# A nanobody against a Romboutsia helix-turn-helix protein

The target is a helix-turn-helix protein from Romboutsia.

Target sequence: MGLRILKSKRALFGLTQVKVANMMGMNTKTYNLKENGRVDFSLEEVVKISKVLNLNIKEVNEIFLNLDIEN

Starting nanobody: QVQLQESGGGLVQAGGSLRLSCAASGSISSILAMGWYRQAPGKEREQVAGILSDSRTQYADSVKGRFTISRDNDTVYLQMNSLKPEDTAVYYCAALRAGSYGPAGFDLYWGQGTQVTVSS

Predicted structure:
Amino acid sequence: MGLRILKSKRALFGLTQVKVANMMGMNTKTYNLKENGRVDFSLEEVVKISKVLNLNIKEVNEIFLNLDIEN
Amino acid sequence: QVQLQESGGGLVQAGGSLRLSCAASGSISSILAMGWYRQAPGKEREQVAGILSDSRTQYADSVKGRFTISRDNDTVYLQMNSLKPEDTAVYYCAALRAGSYGPAGFDLYWGQGTQVTVSS
Repeated sequence: MGLRILKSKRALFGLTQVKVANMMGMNTKTYNLKENGRVDFSLEEVVKISKVLNLNIKEVNEIFLNLDIEN
Repeated sequence: QVQLQESGGGLVQAGGSLRLSCAASGSISSILAMGWYRQAPGKEREQVAGILSDSRTQYADSVKGRFTISRDNDTVYLQMNSLKPEDTAVYYCAALRAGSYGPAGFDLYWGQGTQVTVSS
């Protein structure tokens, strides 16, 4: 659901899963599983990927947290 | 600034239980999630459990069914049951806070850690 947004943001930057996995310090198979929702991102990984993809609080919430944030 | 203070670590025999506590103070209104991590000597730090501000939880596969994360106001707990020697590690509390400035707009704050030792 929100992970489709993550995939779109990665593609917008012209980054492959291989490249993002390398930037995250993770093997590509693990990253693929996480991006496809088979394995959860940890909080530390959410912070890392938000820096890799320059995600703001709204985007991180839409992709990972889905909290009821009015502002 | 968020300050995190862990407590409840110690020595316990295999099969036993411990309850860790993490009290958050400072600018806590912007905390979006909290979690427990652990690091054994020579190993990478791993997330054990997380809890969102709306109380949704997640767990590492290695602790599912044995550990329970919970929150009471500004304090987060980790109930650890059926402890095994491989659970021996320094346990860290972490808080994900919405940041004001910076490229990502988020910060992850860490406590000092509390040692958990499980003897056979």

All structures here, and the effect of every mutation on binding, are computed predictions rather than measurements.

## The face around target L43 and the CDR3 rim

G35F, in the binder's CDR1 (numbered sequentially along the chain), is evaluated for its effect on binding, and the predicted call is unfavorable. G35 only grazes target L43, and with phenylalanine there the complex has no reliable predicted arrangement. The likely reason is too little room for an aromatic ring. The starting design remains the incumbent, the best design so far, on which the next variant is built.

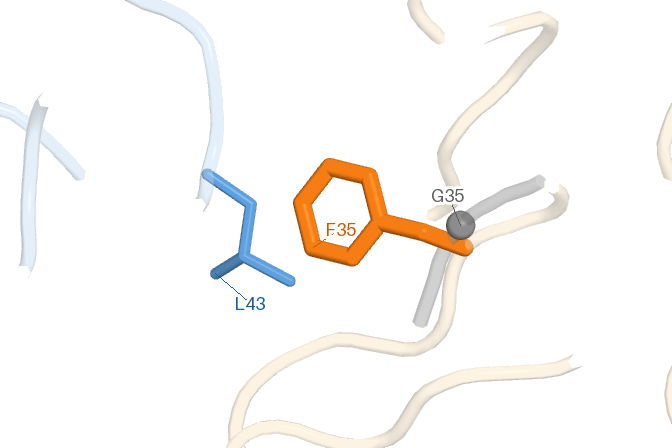
G35F beside target L43, with the old side chain in gray, the new one in orange and the target in blue. These views use one predicted model apiece and draw its polar contacts as dashes; the description keeps to bonds found in a majority of the models.

L108V, in CDR3, seems to hurt predicted binding and is dropped. Binder L108 rests against target E44, whereas the valine variant cannot be placed on the target with confidence. Valine is shorter and branches nearer the backbone, so it may fail to cover the same surface.

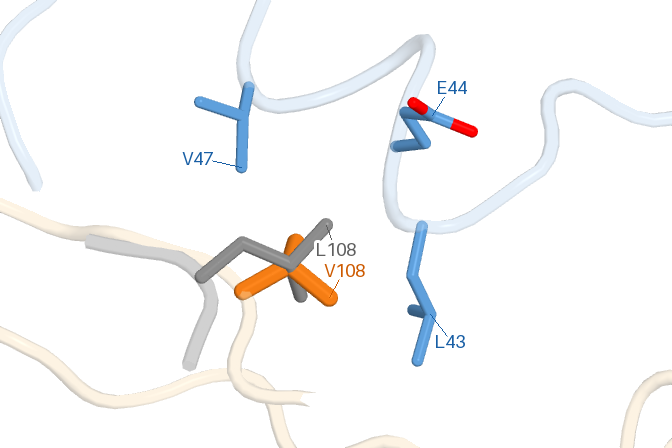
L108V with target L43, E44 and V47.

G35T leaves predicted binding to the target essentially unchanged. Threonine packs against target L43, which glycine hardly reaches, and binder L96 also gains contact with that leucine. Position 35 thus appears to accept a small side chain but not a large ring. The added contacts bring no evident benefit, and the incumbent stays.

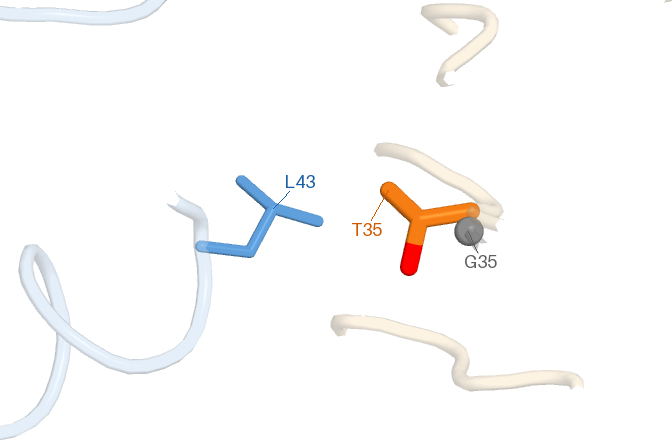
G35T next to target L43.

Predicted binding after Q58Y+A98W+F106I is on par with that of the incumbent. In CDR2, Y58 lies against target D40, where glutamine only brushes target D40, F41 and S42. In CDR3, W98 turns a marginal contact with target I57 into real packing, while I106 keeps target V60 and trades I57 for V47. Binder L96 also reaches target L65. Gains and losses may cancel, or each mutation may matter little; none is kept.

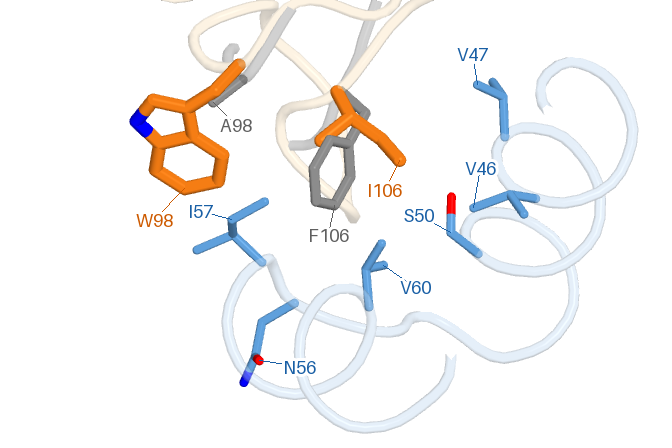
F106I and A98W among target V46, V47, S50, N56, I57 and V60.

For the A104W variant, the computed affinity holds steady. This CDR3 alanine sits at the edge of contact with target S50, L55 and N56, and tryptophan spreads over target S50, K51 and N54. Binder Q58 also settles against target D40. The surface under the ring is largely polar, which may explain why covering it earns nothing. Alanine is retained.

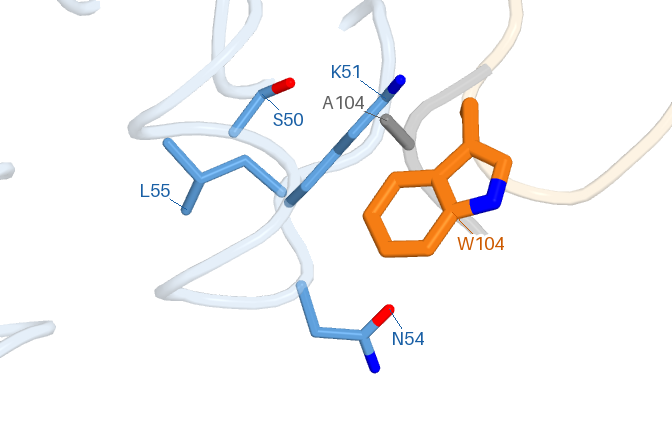
A104W with target S50, K51, N54 and L55.

## The hydrophobic patch around target L65

When L52F, in CDR2, is evaluated, the predicted call is favorable. Leucine only skims target L65 and L67, whereas phenylalanine packs against L65, and binder L96 joins it there. Binder R56 loses its hydrogen bond to the backbone of target N66, but better burial of a hydrophobic side chain plausibly outweighs that cost. The L52F variant becomes the incumbent.

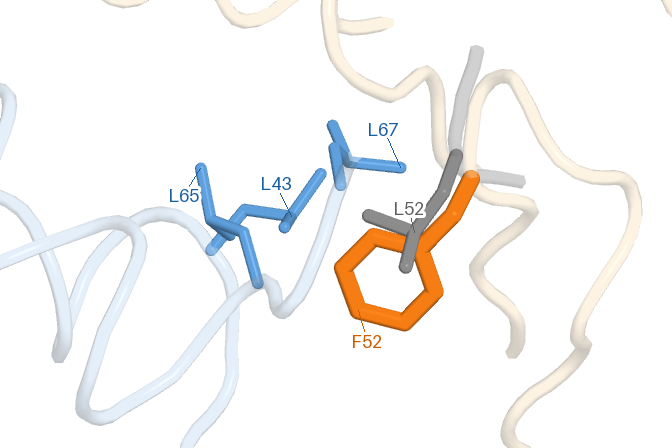
L52F with target L43, L65 and L67.

L96I, in CDR3, seems to hurt predicted binding badly and is discarded. The side chain leaves target L65 for target L43 and V47. Its neighbors adjust around target L43: binder F52 gains contact with it, L108 loses contact, and Y37 loses a hydrogen bond to its backbone. Leucine and isoleucine are the same size, so the damage probably comes from shape, with the earlier branch redirecting the packing in the middle of the interface.

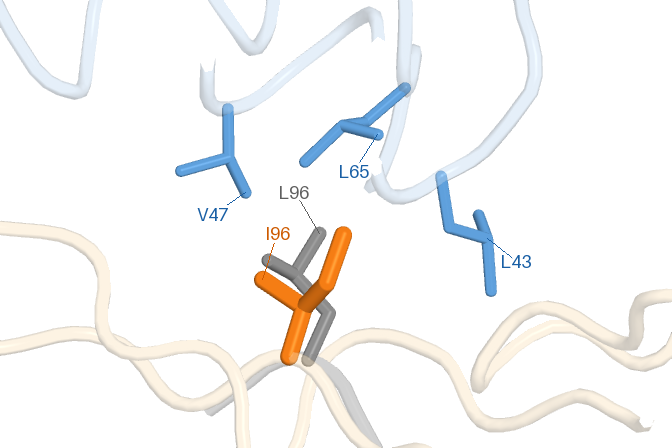
L96I with target L43, V47 and L65.

L32I, in CDR1, is predicted to weaken binding to the target. Binder L32 lies across target L65, L67 and I69, and isoleucine hardly reaches any of them. Binder F52 gains target L43, but the incumbent's Y37 hydrogen bond to that residue's backbone disappears, as does the packing of binder L96 on target L65 and of binder F106 on target V47. Equal hydrophobicity apparently cannot replace leucine's shape, and L32 stays.

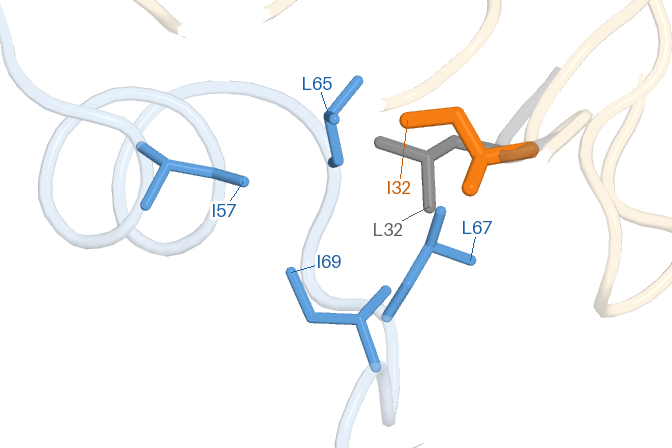
L32I with target I57, L65, L67 and I69.

Modelled binding after L32D is worse than that of the incumbent. Aspartate holds on to target L67 but gives up L65 and I69. Binder F106 shifts from target V47 and S50 toward L65, and binder F52 picks up target L43. A short, charged side chain is probably a poor partner for this nonpolar patch, since burying a carboxylate means stripping away its water. The mutation is not kept.

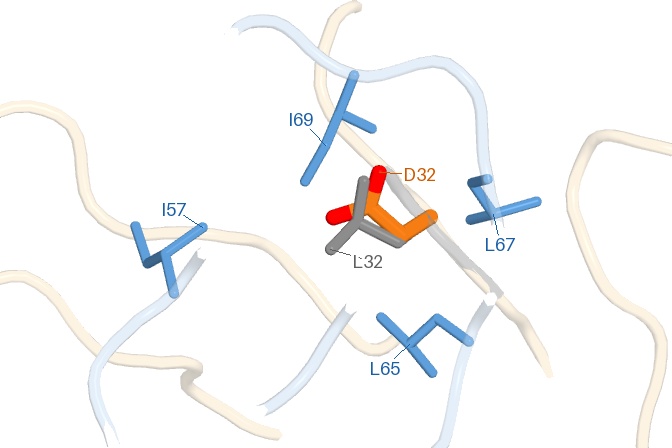
L32D with target I57, L65, L67 and I69.

## CDR3 along the target's helices

For the F106M variant, the predicted affinity improves. Binder F106 contacts target V47, S50, I57 and V60; methionine keeps the hydrophobic partners and lets go of the serine. A backbone-to-backbone hydrogen bond appears between binder A104 and target I57, while binder Y37 loses its bond to the backbone of target L43. Flexible methionine may fit between the helices in a way that lets the loop settle. The incumbent now carries L52F+F106M.

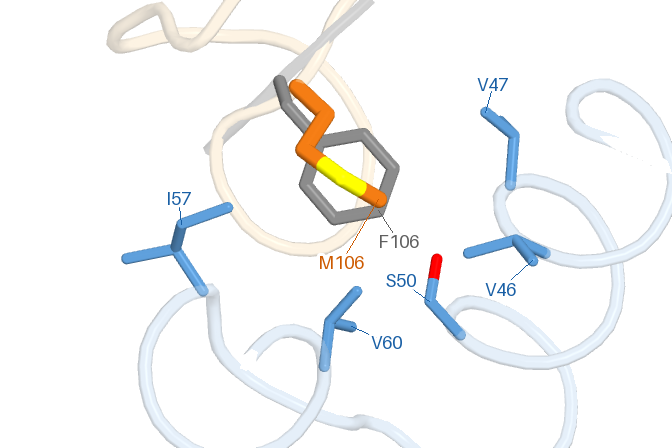
F106M among target V46, V47, S50, I57 and V60.

P103F is evaluated next, and the predicted effect on binding is unfavorable. Binder P103 leans on target K51, but phenylalanine finds no lasting partner, and the backbone bond between binder A104 and target I57 is lost. Proline restricts backbone rotation and may hold this stretch of CDR3 against the target, so a larger side chain need not give more contact. P103 stays.

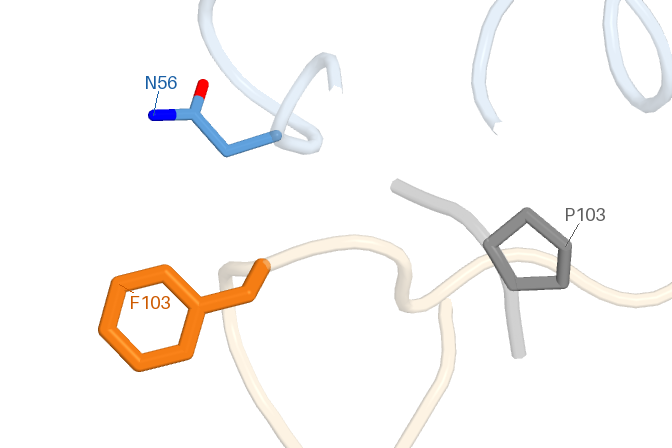
P103F near target N56, with the old binder laid onto the new pose.

## CDR2 and the target's loops

I28T+F52V+Q58L seems to hurt predicted binding severely and is rejected. Position 28, in CDR1, has no stable target contact before or after. V52 touches target L67 as well as L65, and L58 packs against target D40 as glutamine does. Binder R56 gains a hydrogen bond to the backbone of target F64, but binder D54 leaves target L67 and binder A104 loses its bond to target I57. This variant alone cannot show which mutation is responsible.

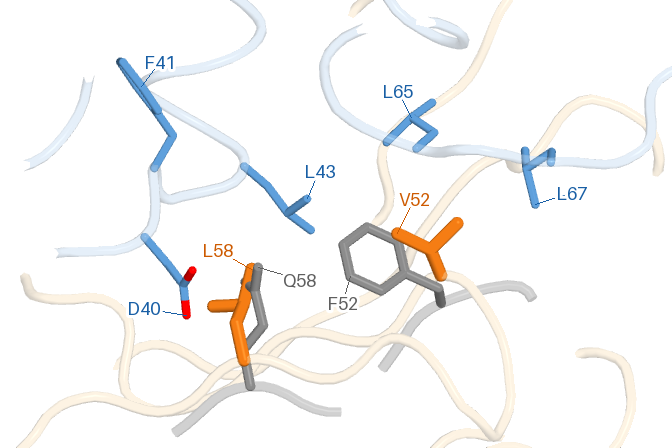
F52V and Q58L with target D40, F41, L43, L65 and L67.

Q58L alone greatly weakens predicted binding, so the incumbent stands. Binder Q58 lies against target D40, whereas leucine here makes no persistent contact; binder Y37 regains its bond to the backbone of target L43. An acidic neighbor probably favors a side chain with a polar group, which would also fit the tyrosine tolerated earlier in combination. Q58L could by itself account for the preceding result, though that does not clear F52V.

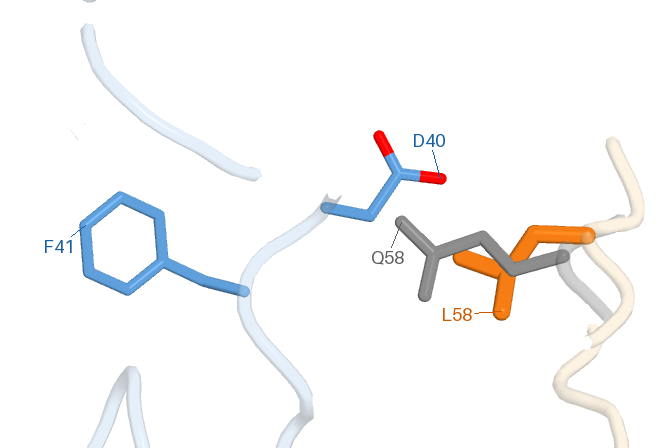
Q58L with target D40 and F41.

Predicted binding after R56I+L96R+A104P is far worse than that of the incumbent, and no dependable complex emerges. In the incumbent, binder R56 hydrogen-bonds to the backbone of target L65, binder L96 packs on the same residue, and binder A104 touches target N56 and bonds to the backbone of I57. Each mutation is suspect: isoleucine has no side-chain hydrogen-bond donor, arginine brings charge to a hydrophobic site, and proline lacks a backbone NH. Their effects cannot be separated, and all are dropped.

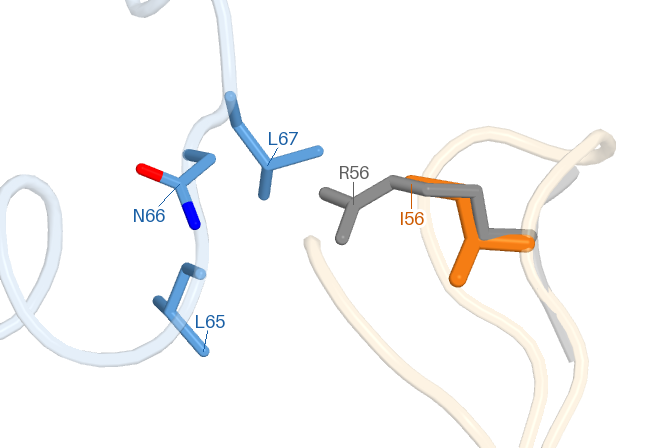
R56I near target L65, N66 and L67, with the variant laid onto the earlier design's pose.

For the I28T+D54N+A98L variant, the computed affinity improves. T28 still makes no steady contact. Binder N54 keeps the packing on target L67 and adds a hydrogen bond to the backbone of N66; its amide can donate such a bond, which aspartate's carboxylate cannot. In CDR3, L98 reaches target I57, where alanine has no stable contact.

Elsewhere, binder Y37 gains a hydrogen bond to target S42, binder R56 gains one to the backbone of target F64, and binder F52 meets target L43. The contact of binder L96 with target L65 is lost, along with the bond from binder A104 to target I57. D54N and A98L are both plausible contributors, but neither is tested alone. All three mutations pass into the incumbent.

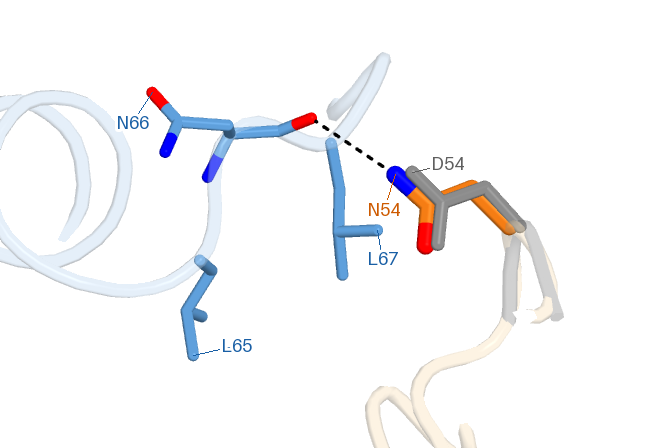
D54N with target L65, N66 and L67.

## The CDR3 and CDR1 flanks

A104V is assessed for its effect on binding, and the predicted call is unfavorable. Alanine rests on target N56, while valine moves to target S50 and K51, and neighboring binder P103 loses target V47 and S50. Size alone is an unlikely cause, because tryptophan is tolerated here in the starting design. Branching next to the backbone may instead displace the proline. The incumbent keeps A104.

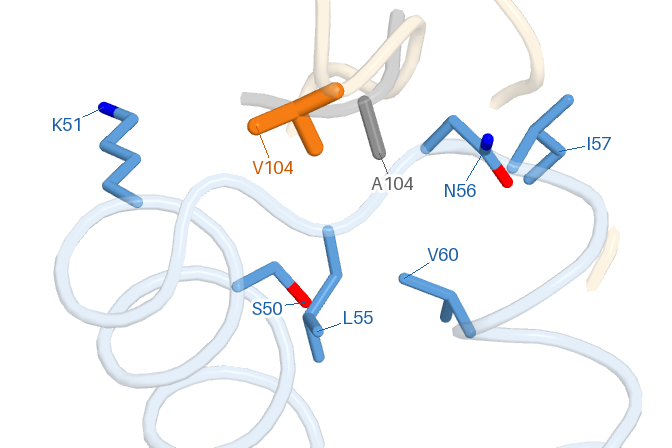
A104V with target S50, K51, L55, N56, I57 and V60.

P103M seems to hurt modelled binding and is set aside. In this incumbent, P103 fits against target V47, S50 and K51. Methionine holds no consistent contact, and binder A104 comes away from target N56. Both an aromatic and a flexible replacement lose touch with the target, which supports the inference that proline shapes the loop.

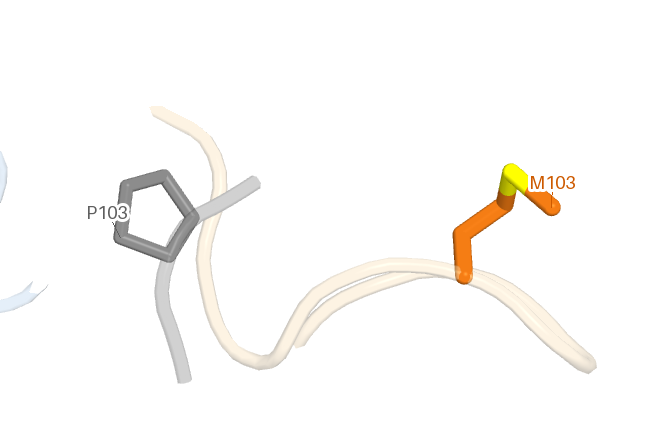
P103M, with the old binder laid onto the new pose and no target residue close enough to draw.

L32V is expected to weaken binding to the target and is not adopted. Valine retains target L67 but misses L65 and I69. Binder L108 gains target L43 as binder L96 loses it, and binder P103 slips off target V47 and S50. Together with the isoleucine and aspartate variants, this suggests that spanning the patch takes leucine's nonpolar, forked tip.

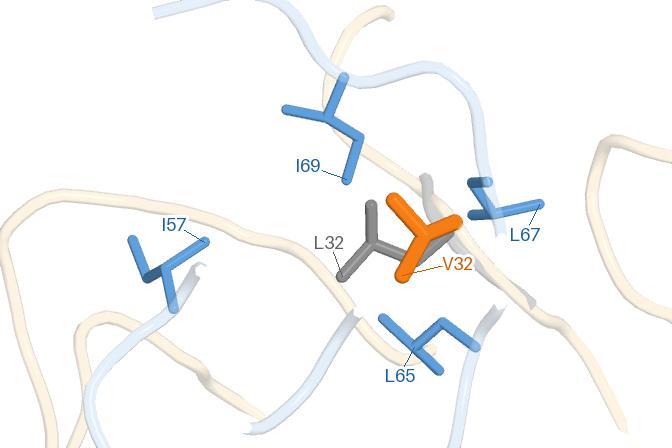
L32V with target I57, L65, L67 and I69.

## The interface as a whole

The best design overall carries I28T+L52F+D54N+A98L+F106M. It is predicted to bind far better than the starting nanobody, and its interface is modelled with confidence.

Final nanobody: QVQLQESGGGLVQAGGSLRLSCAASGSTSSILAMGWYRQAPGKEREQVAGIFSNSRTQYADSVKGRFTISRDNDTVYLQMNSLKPEDTAVYYCAALRLGSYGPAGMDLYWGQGTQVTVSS

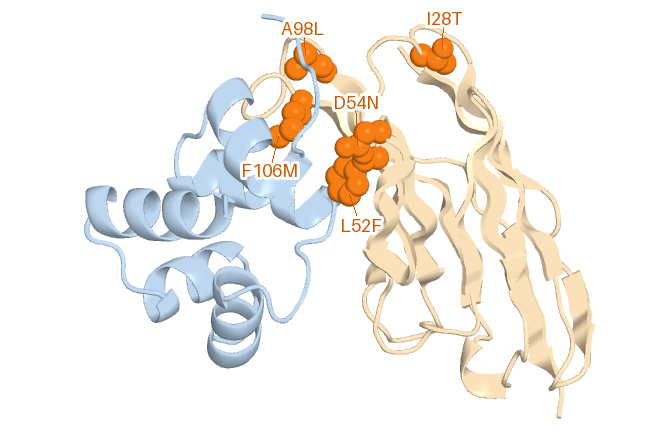
The final complex, with the target in pale blue, the binder in pale orange and the side chains that differ from the start as orange spheres.

The predictions favor closely fitted nonpolar side chains over the target's hydrophobic surface. On the binder, that means leucine at 32 across target L65, L67 and I69, phenylalanine at 52 on target L43 and L65, and leucine at 96 on target L43. Methionine at 106 suits target V47, I57 and V60, and leucine at 98, favored as part of a combination, also covers target I57.

Around this core, the favored design is polar. Binder N54 and R56 hydrogen-bond to the target backbone from F64 to N66, and binder Q58 meets target D40. Target E44 forms a salt bridge with binder R45 and is flanked by binder Y37, L108 and W110, while binder Q47 bonds to the backbone of target L43. The framework residues in this group are never varied, so their importance is inferred from contacts alone.

The predictions also favor keeping proline at binder position 103, alanine at 104 and a small residue at 35. They argue against an aromatic ring at 35, aspartate at 32, leucine at 58, and replacing the leucines at 32, 96 or 108 with side chains that branch next to the backbone.